Engineer: The target is a C40 family peptidase from Betaproteobacteria.

Target sequence: MAGRAPAVPATRPPLDLDPAGREASVAQAMLLVNTPYRYGGNTPQGGFDCSGLVYYVFSQVAEGAARRLPRSTAQWAAATVPVQEAALQRGDLVFFNTTGAAFSHMGIYVGGGQFVHAPSTGGTVRKEAVAGRYFGPRYQGGRRVFAA

Starting minibinder: MSEEEQVQRKLRRLYERYDRGMRGRSRRERARKRRAFLAAALKLLESLDDEEEEERAAAFLRRLAA

Predicted complex (target, then binder):
Amino acid sequence: MAGRAPAVPATRPPLDLDPAGREASVAQAMLLVNTPYRYGGNTPQGGFDCSGLVYYVFSQVAEGAARRLPRSTAQWAAATVPVQEAALQRGDLVFFNTTGAAFSHMGIYVGGGQFVHAPSTGGTVRKEAVAGRYFGPRYQGGRRVFAA
Amino acid sequence: MSEEEQVQRKLRRLYERYDRGMRGRSRRERARKRRAFLAAALKLLESLDDEEEEERAAAFLRRLAA
Repeated sequence: MAGRAPAVPATRPPLDLDPAGREASVAQAMLLVNTPYRYGGNTPQGGFDCSGLVYYVFSQVAEGAARRLPRSTAQWAAATVPVQEAALQRGDLVFFNTTGAAFSHMGIYVGGGQFVHAPSTGGTVRKEAVAGRYFGPRYQGGRRVFAA
Repeated sequence: MSEEEQVQRKLRRLYERYDRGMRGRSRRERARKRRAFLAAALKLLESLDDEEEEERAAAFLRRLAA
């Protein structure tokens, strides 16, 4: 069955965050491991969904740009530039198709082939392999948040 | 003392210096200090080769910052 083309809005220039925040974003993601998943959540106290985790992490390190941060997975894809998997750097975003819809899941790449994400109801924020058994076949691309 | 315990002691000292340094700073200065603190904490956490030790040290740091 043919999949639908992703509905990625192209209305704004991509995010271009200060690269001094790259390692801090990874640190923040790692510190949130074991926080419960909550649909619609975007705080440590209330829990996180996949894009809520990303929103929160970058809100903590994005000097001056925090008000422009996307909330949804699709909005994050639209606000960032693609990177090849081989060029992934710590702090890049990784996207997956987990529901049959393009860009339906996301996390933060932390190096070593691993990403941090809030997986689903009943789970907790955790580190997993990008090329792992479940996520590898579902990989849809990396995207960059930080300036060069 | 174990490597995990040594890292936890270093994280405590790092956090205490960071916390003291936040007083009287502008929003921009606090953001810069927070980023520097987080990056330094990550280096300490990643010095632990064992993933379970790393996760426990991260939890320890979260408790300090609570």

Every structure and every effect on binding here is a computational prediction, not a measurement.

Should E3A be considered a downgrade from the starting design? The binder's Glu3, in helix 1, has no stable contact with the target.

Analyst: No, it is predicted to be essentially a lateral move. Ala3 makes no contact either, and the start remains the working design.

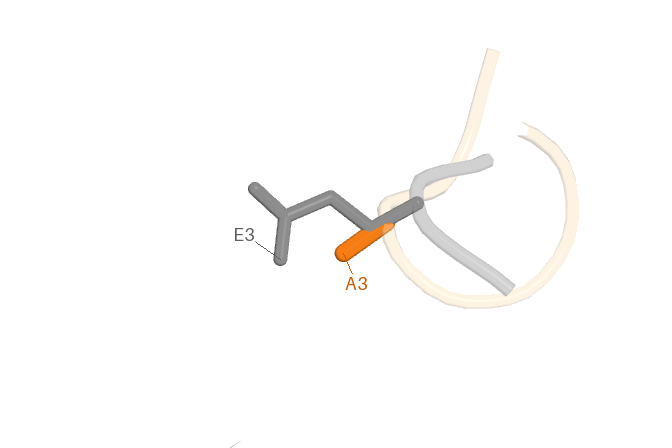
E3A, with the old side chain gray and the new one orange; target residues, blue in close-ups, are too distant to appear. In every panel, a dashed line is a polar contact in that particular model; a bond that most other predictions lack is treated as absent in the text.

Engineer: Say whether combining A31D, L42F and E51S hurts or helps binding. In helix 2, Ala31 rests against target Glu63, and Leu42 against target Glu23, Val26 and Ala27. In helix 3, Glu51 forms a salt bridge with target Lys127.

Analyst: It hurts predicted binding and is dropped. Asp31 and Ser51 lose their contacts, Phe42 shifts to target Ala27, Met30 and Leu31, and binder Leu38 leaves target Ala24 and Ala27. The ring may displace helix 2, but no substitution can be blamed alone.

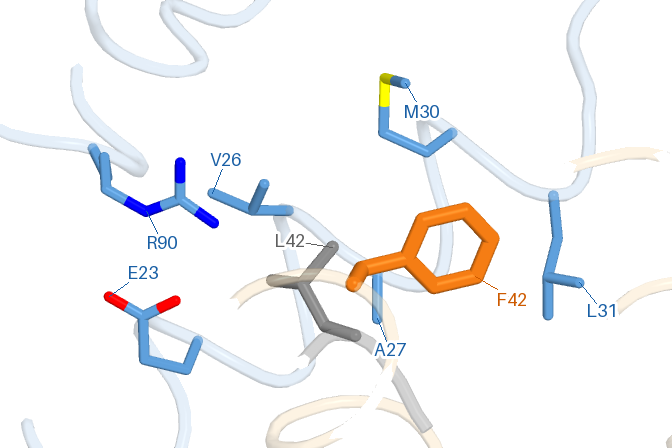
L42F, with target Glu23, Val26, Ala27, Met30 and Leu31.

Engineer: What is the net effect of R35H, E51D and E55R? Arg35, in helix 2, lies against target Ala24 and Val61 and pairs with target Glu63. Glu51 pairs with target Lys127, and Glu55 grazes target Val33.

Analyst: A net loss in predicted binding, so the working design stands. His35 keeps the packing but not the salt bridge, Asp51 keeps its bridge, and Arg55 settles on target Val33. These contacts don't single out a cause.

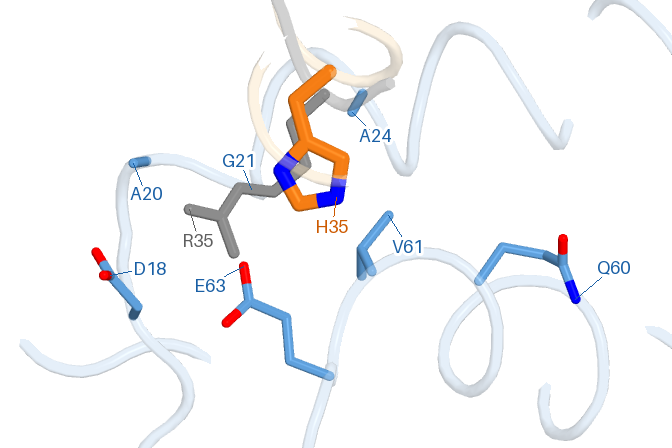
R35H, with target Ala24, Val61 and Glu63.

Engineer: Claim: L38H, A58F and L61A together make a better binder. Leu38 sits on target Ala24 and Ala27. In helix 3, Ala58 brushes target Met30 and Leu31, and Leu61 leans on target Leu31. Agree or disagree?

Analyst: Disagree; it is predicted to bind far worse and is discarded. No reliable bound arrangement emerges, so there are no contacts to read. Losing two leucines while adding a bulky ring plausibly spoils the hydrophobic face.

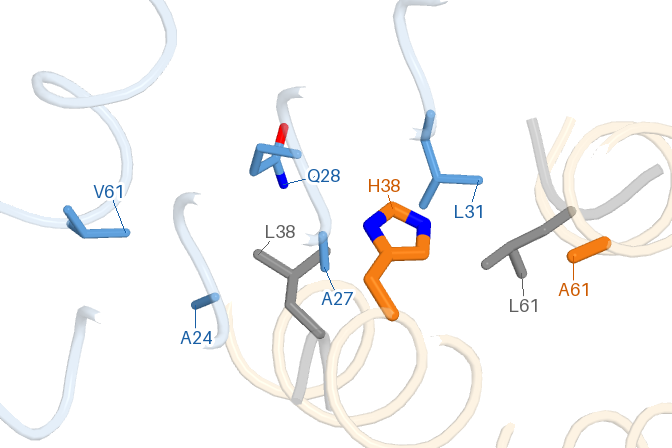
L38H and L61A, with target Ala24, Ala27 and Leu31.

Engineer: Should R35I count as a downgrade? It replaces the arginine that touches target Ala24 and Val61 and bridges to target Glu63.

Analyst: No, it is a large predicted upgrade and becomes the working design. Ile35 keeps both nonpolar contacts, while binder Arg32 takes over the bridge to target Glu63 and binder Arg34 meets target Gln60. A compact hydrophobic side chain probably suits this alanine and valine patch better than a long, flexible, charged one.

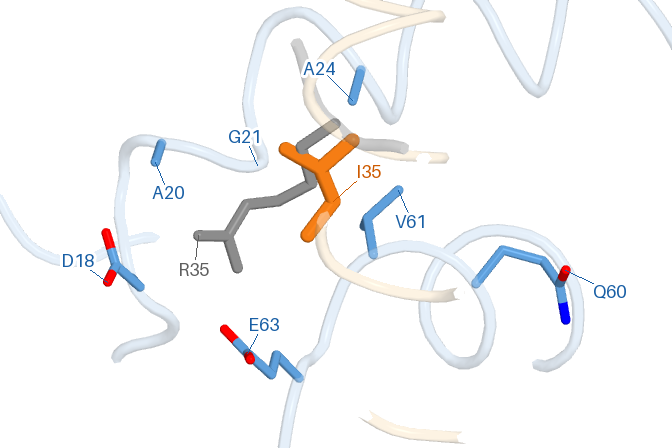
R35I, with target Gly21, Ala24, Val61 and Glu63.

Engineer: Do A31H, E51D and E54Q together hurt or help? In the working design, none of Ala31, Glu51 and Glu54 holds a lasting target contact.

Analyst: They help, by prediction, and all three are carried forward. His31 lies against target Val61 and Glu63 and hydrogen bonds to that valine's backbone, though binder Arg32 loses its bridge. Asp51 pairs with target Lys127, and Gln54 skims target Met30 and Lys127. Binder Ile35 and Glu55 also gain contacts with target Gly21 and Val33, respectively. The new polar links may secure both ends of the interface, but credit belongs to the set.

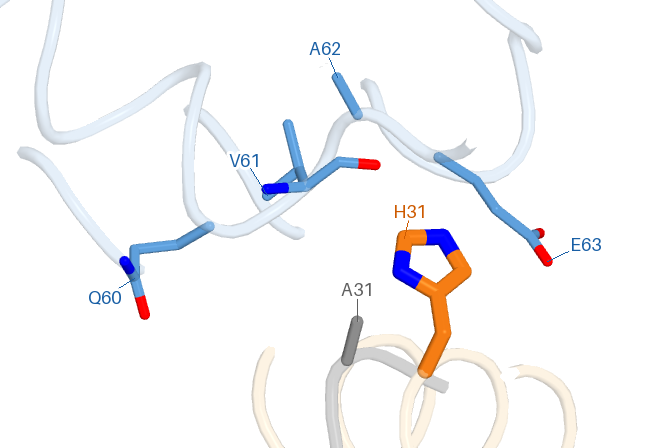
A31H, with target Gln60, Val61, Ala62 and Glu63.

Engineer: What is the net effect of H31S, L38Y and E55S? His31 holds target Val61 and Glu63, and Leu38 covers target Ala24, Ala27 and Gln28. Glu55 touches target Val33 and hydrogen bonds to target Asn34.

Analyst: A large net loss in modelled binding, so none is kept. Ser31 loses the backbone bond and only grazes target Glu63. Tyr38 trades target Gln28 for Leu31, and Ser55 retains just the hydrogen bond. Losing the histidine's grip and crowding the target's alanines with tyrosine could both contribute.

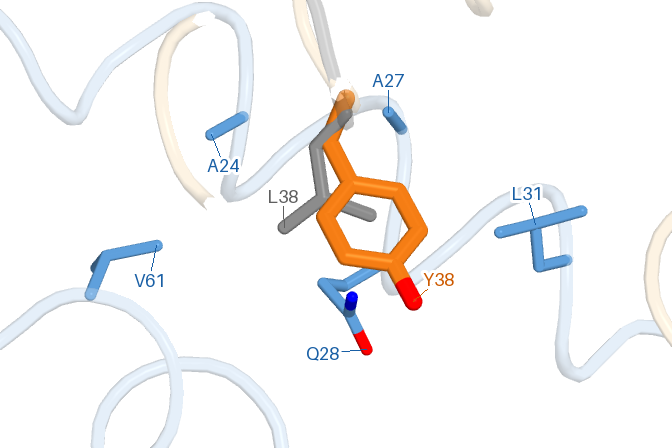
L38Y, with target Ala24, Ala27, Gln28 and Leu31.

Engineer: Claim: M22T with A65M improves on the working design. Neither Met22 in helix 1 nor Ala65 in helix 3 consistently touches the target. Agree or disagree?

Analyst: Agree, it is predicted to bind better, and both join the working design. Thr22 makes no contact, and Met65 only brushes target Leu31. Methionine might extend the hydrophobic face, but so faint a contact doesn't really explain the gain.

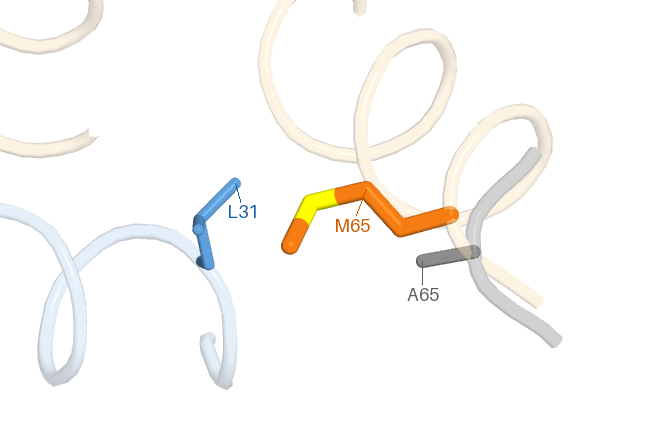
A65M, with target Leu31.

Engineer: Is E46Q a downgrade? Glu46, in helix 2, forms a salt bridge with target Arg90 but also sits near the like-charged target Glu23.

Analyst: Yes, a predicted downgrade, so Glu46 stays. Gln46 hydrogen bonds to target Arg90, and binder Arg34 gains a hydrogen bond to target Gln28. The salt bridge appears to be worth more than relief from the nearby repulsion.

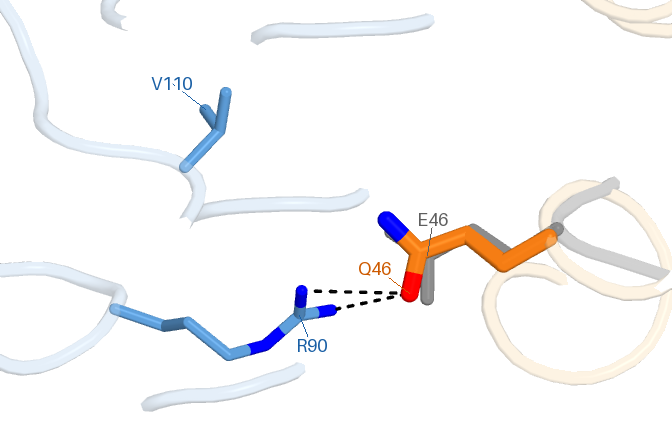
E46Q, with target Arg90 and Val110.

Engineer: Say whether R28N, E46A and L61P together hurt or help. Arg28, in helix 2, grazes target Glu63, Glu46 pairs with target Arg90, and Leu61 rests on target Leu31.

Analyst: They hurt predicted binding badly and are dropped. None of the new residues holds a contact, and binder His31 and Arg62 lose their hydrogen bonds to the backbone of target Val61 and Leu31, respectively. A few contacts appear elsewhere, including binder Phe37 on target Leu31. Proline probably disturbs helix 3, compounding the lost salt bridge.

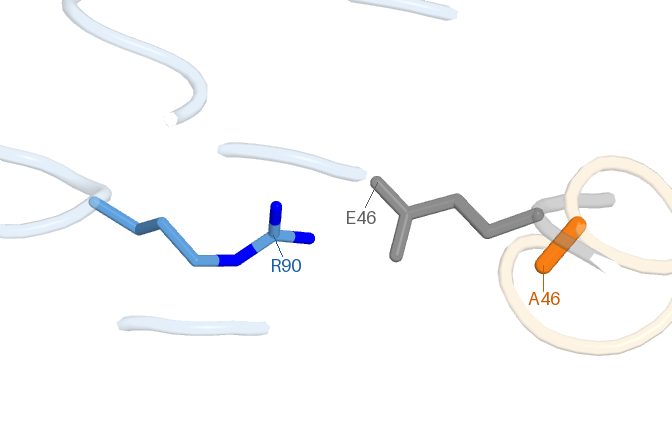
E46A, with target Arg90.

Engineer: What is the net effect of D51N with L61F? Asp51 bridges to target Lys127, and Leu61 contacts target Leu31.

Analyst: A net loss in computed binding, so neither is adopted. Asn51 offers target Lys127 a hydrogen bond instead of a charge pair, while Phe61 still meets target Leu31. The missing charge, the added bulk or both may be responsible.

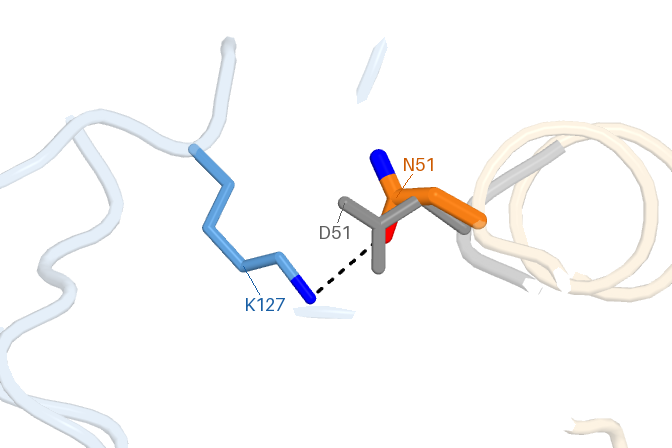
D51N, with target Lys127.

Engineer: Claim: L42M with L61W gives a better binder. Leu42 nestles among target Glu23, Val26 and Ala27, and Leu61 lies on target Leu31. Agree or disagree?

Analyst: Disagree; it is expected to bind far worse, and both leucines stay. Met42 exchanges target Glu23 for Met30, and Trp61 spans target Ala27 and Leu31. Despite some gains elsewhere, binder Asp51 loses its salt bridge, and binder Ile35 and Glu55 lose target Gly21 and Val33. The new side chains may wedge the binder out of position.

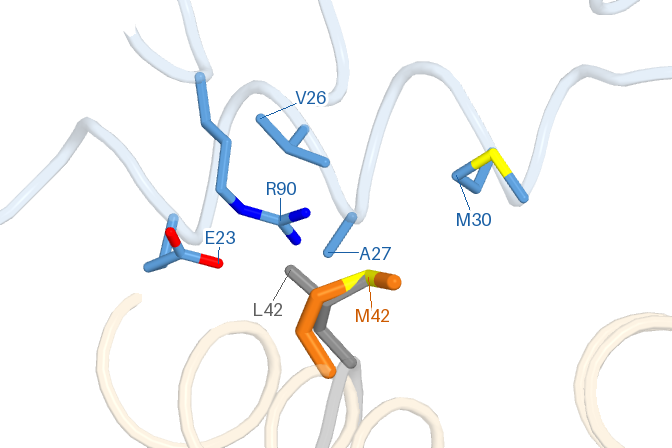
L42M, with target Glu23, Val26, Ala27 and Met30.

Engineer: Should L42V with D49P be considered a downgrade? Leu42 touches target Glu23, Val26 and Ala27, while Asp49, in a loop, has no regular target partner.

Analyst: No, the prediction is essentially a lateral move, and the working design is unchanged. Val42 keeps target Val26 and Ala27, and binder Glu46 moves clear of target Glu23 and touches target Met30. A smaller branched hydrophobic residue seems to be tolerated here.

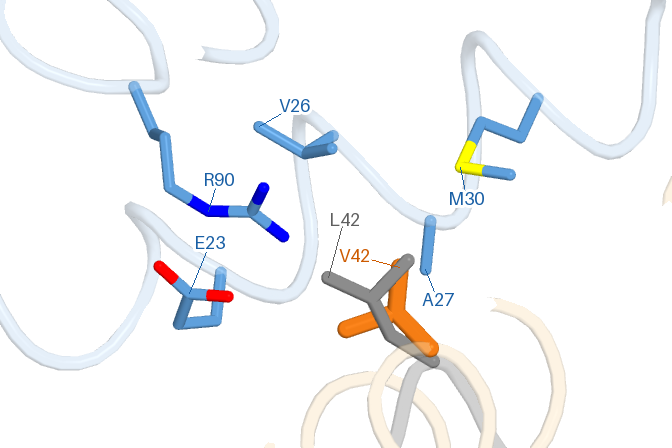
L42V, with target Glu23, Val26, Ala27 and Met30.

Engineer: Does L42W with Q54D hurt or help? Leu42 occupies that same patch, and Gln54 lightly touches target Met30 and Lys127.

Analyst: It hurts modelled binding greatly and is set aside. Trp42 reaches target Val26, Ala27, Met30 and Arg90, Asp54 only skims target Lys127, and binder Ile35 loses target Gly21. Tryptophan may be too large for close helix packing, although the aspartate's share can't be separated.

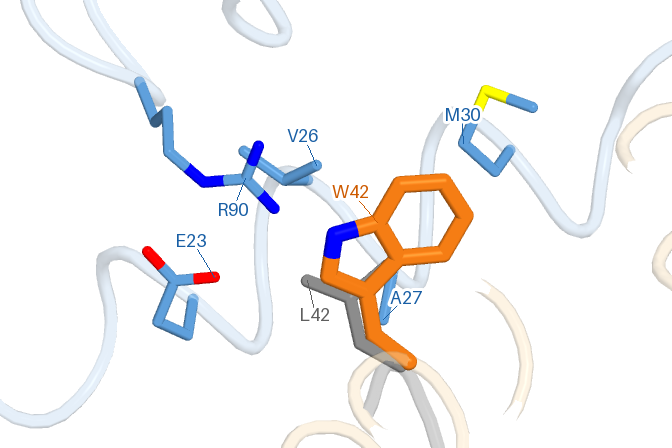
L42W, with target Val26, Ala27, Met30 and Arg90.

Engineer: What is the net effect of Q6R? Gln6, in helix 1, makes no persistent target contact.

Analyst: No net effect is predicted, so it isn't kept. Arg6 is likewise away from the target, which probably explains why the added charge matters little.

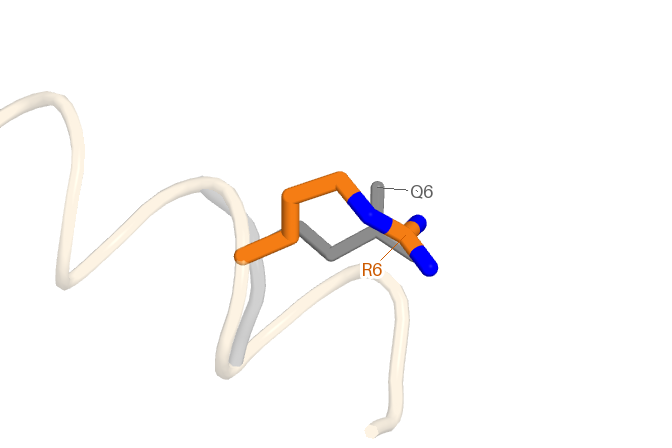
Q6R, with no target residue near enough to draw.

Engineer: Claim: R34S with E55S binds better than the working design. Arg34 hydrogen bonds to the backbone of target Gln60, and Glu55 rests on target Val33. Agree or disagree?

Analyst: Disagree; predicted binding is about equal, and the working design stands. Ser34 loses contact, and Ser55 just brushes target Val33 and Asn34. Both original contacts therefore look dispensable.

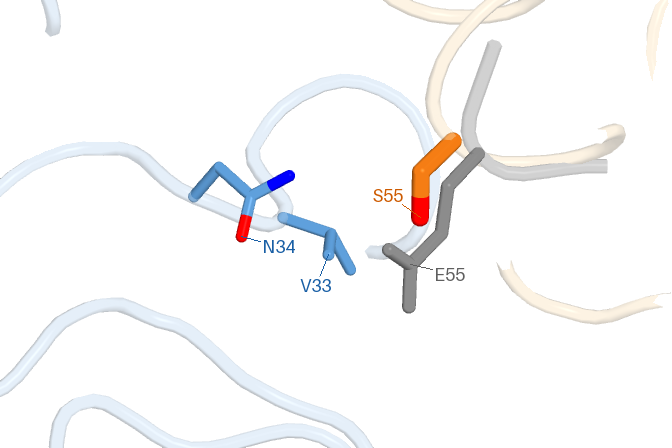
E55S, with target Val33 and Asn34.

Engineer: Is R25V a downgrade? Arg25 sits in a binder loop without a stable target contact.

Analyst: No, it is computed to be a lateral move and isn't adopted. Val25 makes no contact either, presumably lying too far away to matter.

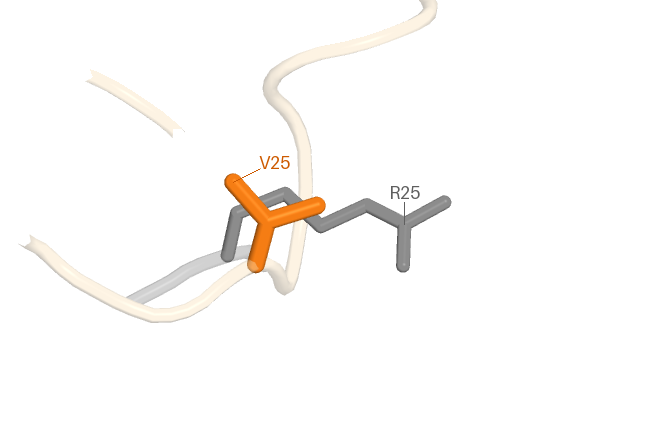
R25V, with no target residue close enough to show.

Engineer: Which design is best overall?

Analyst: The one carrying M22T, A31H, R35I, E51D, E54Q and A65M. It is predicted to bind far better than the start, with a confidently modelled interface.

Final sequence: MSEEEQVQRKLRRLYERYDRGTRGRSRRERHRKRIAFLAAALKLLESLDDDEEQERAAAFLRRLMA

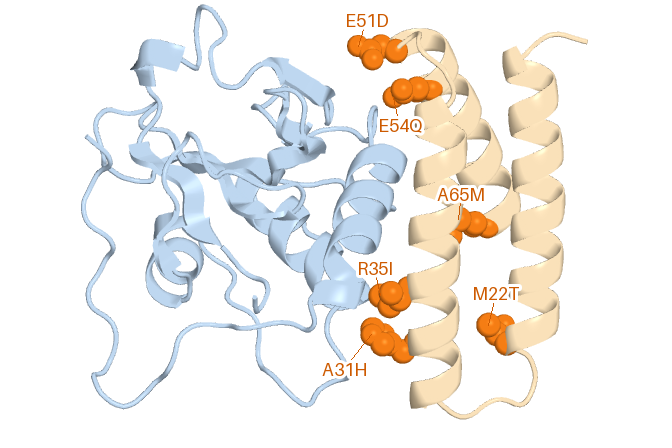
The final complex, with the target pale blue, the binder pale orange and side chains that differ from the start as orange spheres.

Engineer: What does this target want from a binder?

Analyst: The predictions favor moderately sized aliphatic side chains along the target helix bearing Ala24, Val26, Ala27 and Leu31. On the binder, that means isoleucine at 35, the clearest single gain, leucines at 38 and 61, and leucine or valine at 42.

Around that core, they favor acidic residues at binder positions 46 and 51, facing target Arg90 and Lys127, with the cleaner evidence at 46. The favored design also hydrogen bonds to the target's backbone, from His31 to target Val61 and from Arg62 to target Leu31 and Val33, though His31 is never tested alone and Arg62 is never varied.

They disfavor neutralizing those two acids, putting aromatic rings at 38, 42 or 61, and placing proline at 61, although the ring and proline evidence comes entirely from combined substitutions. Binder positions 3, 6 and 25 appear to matter little.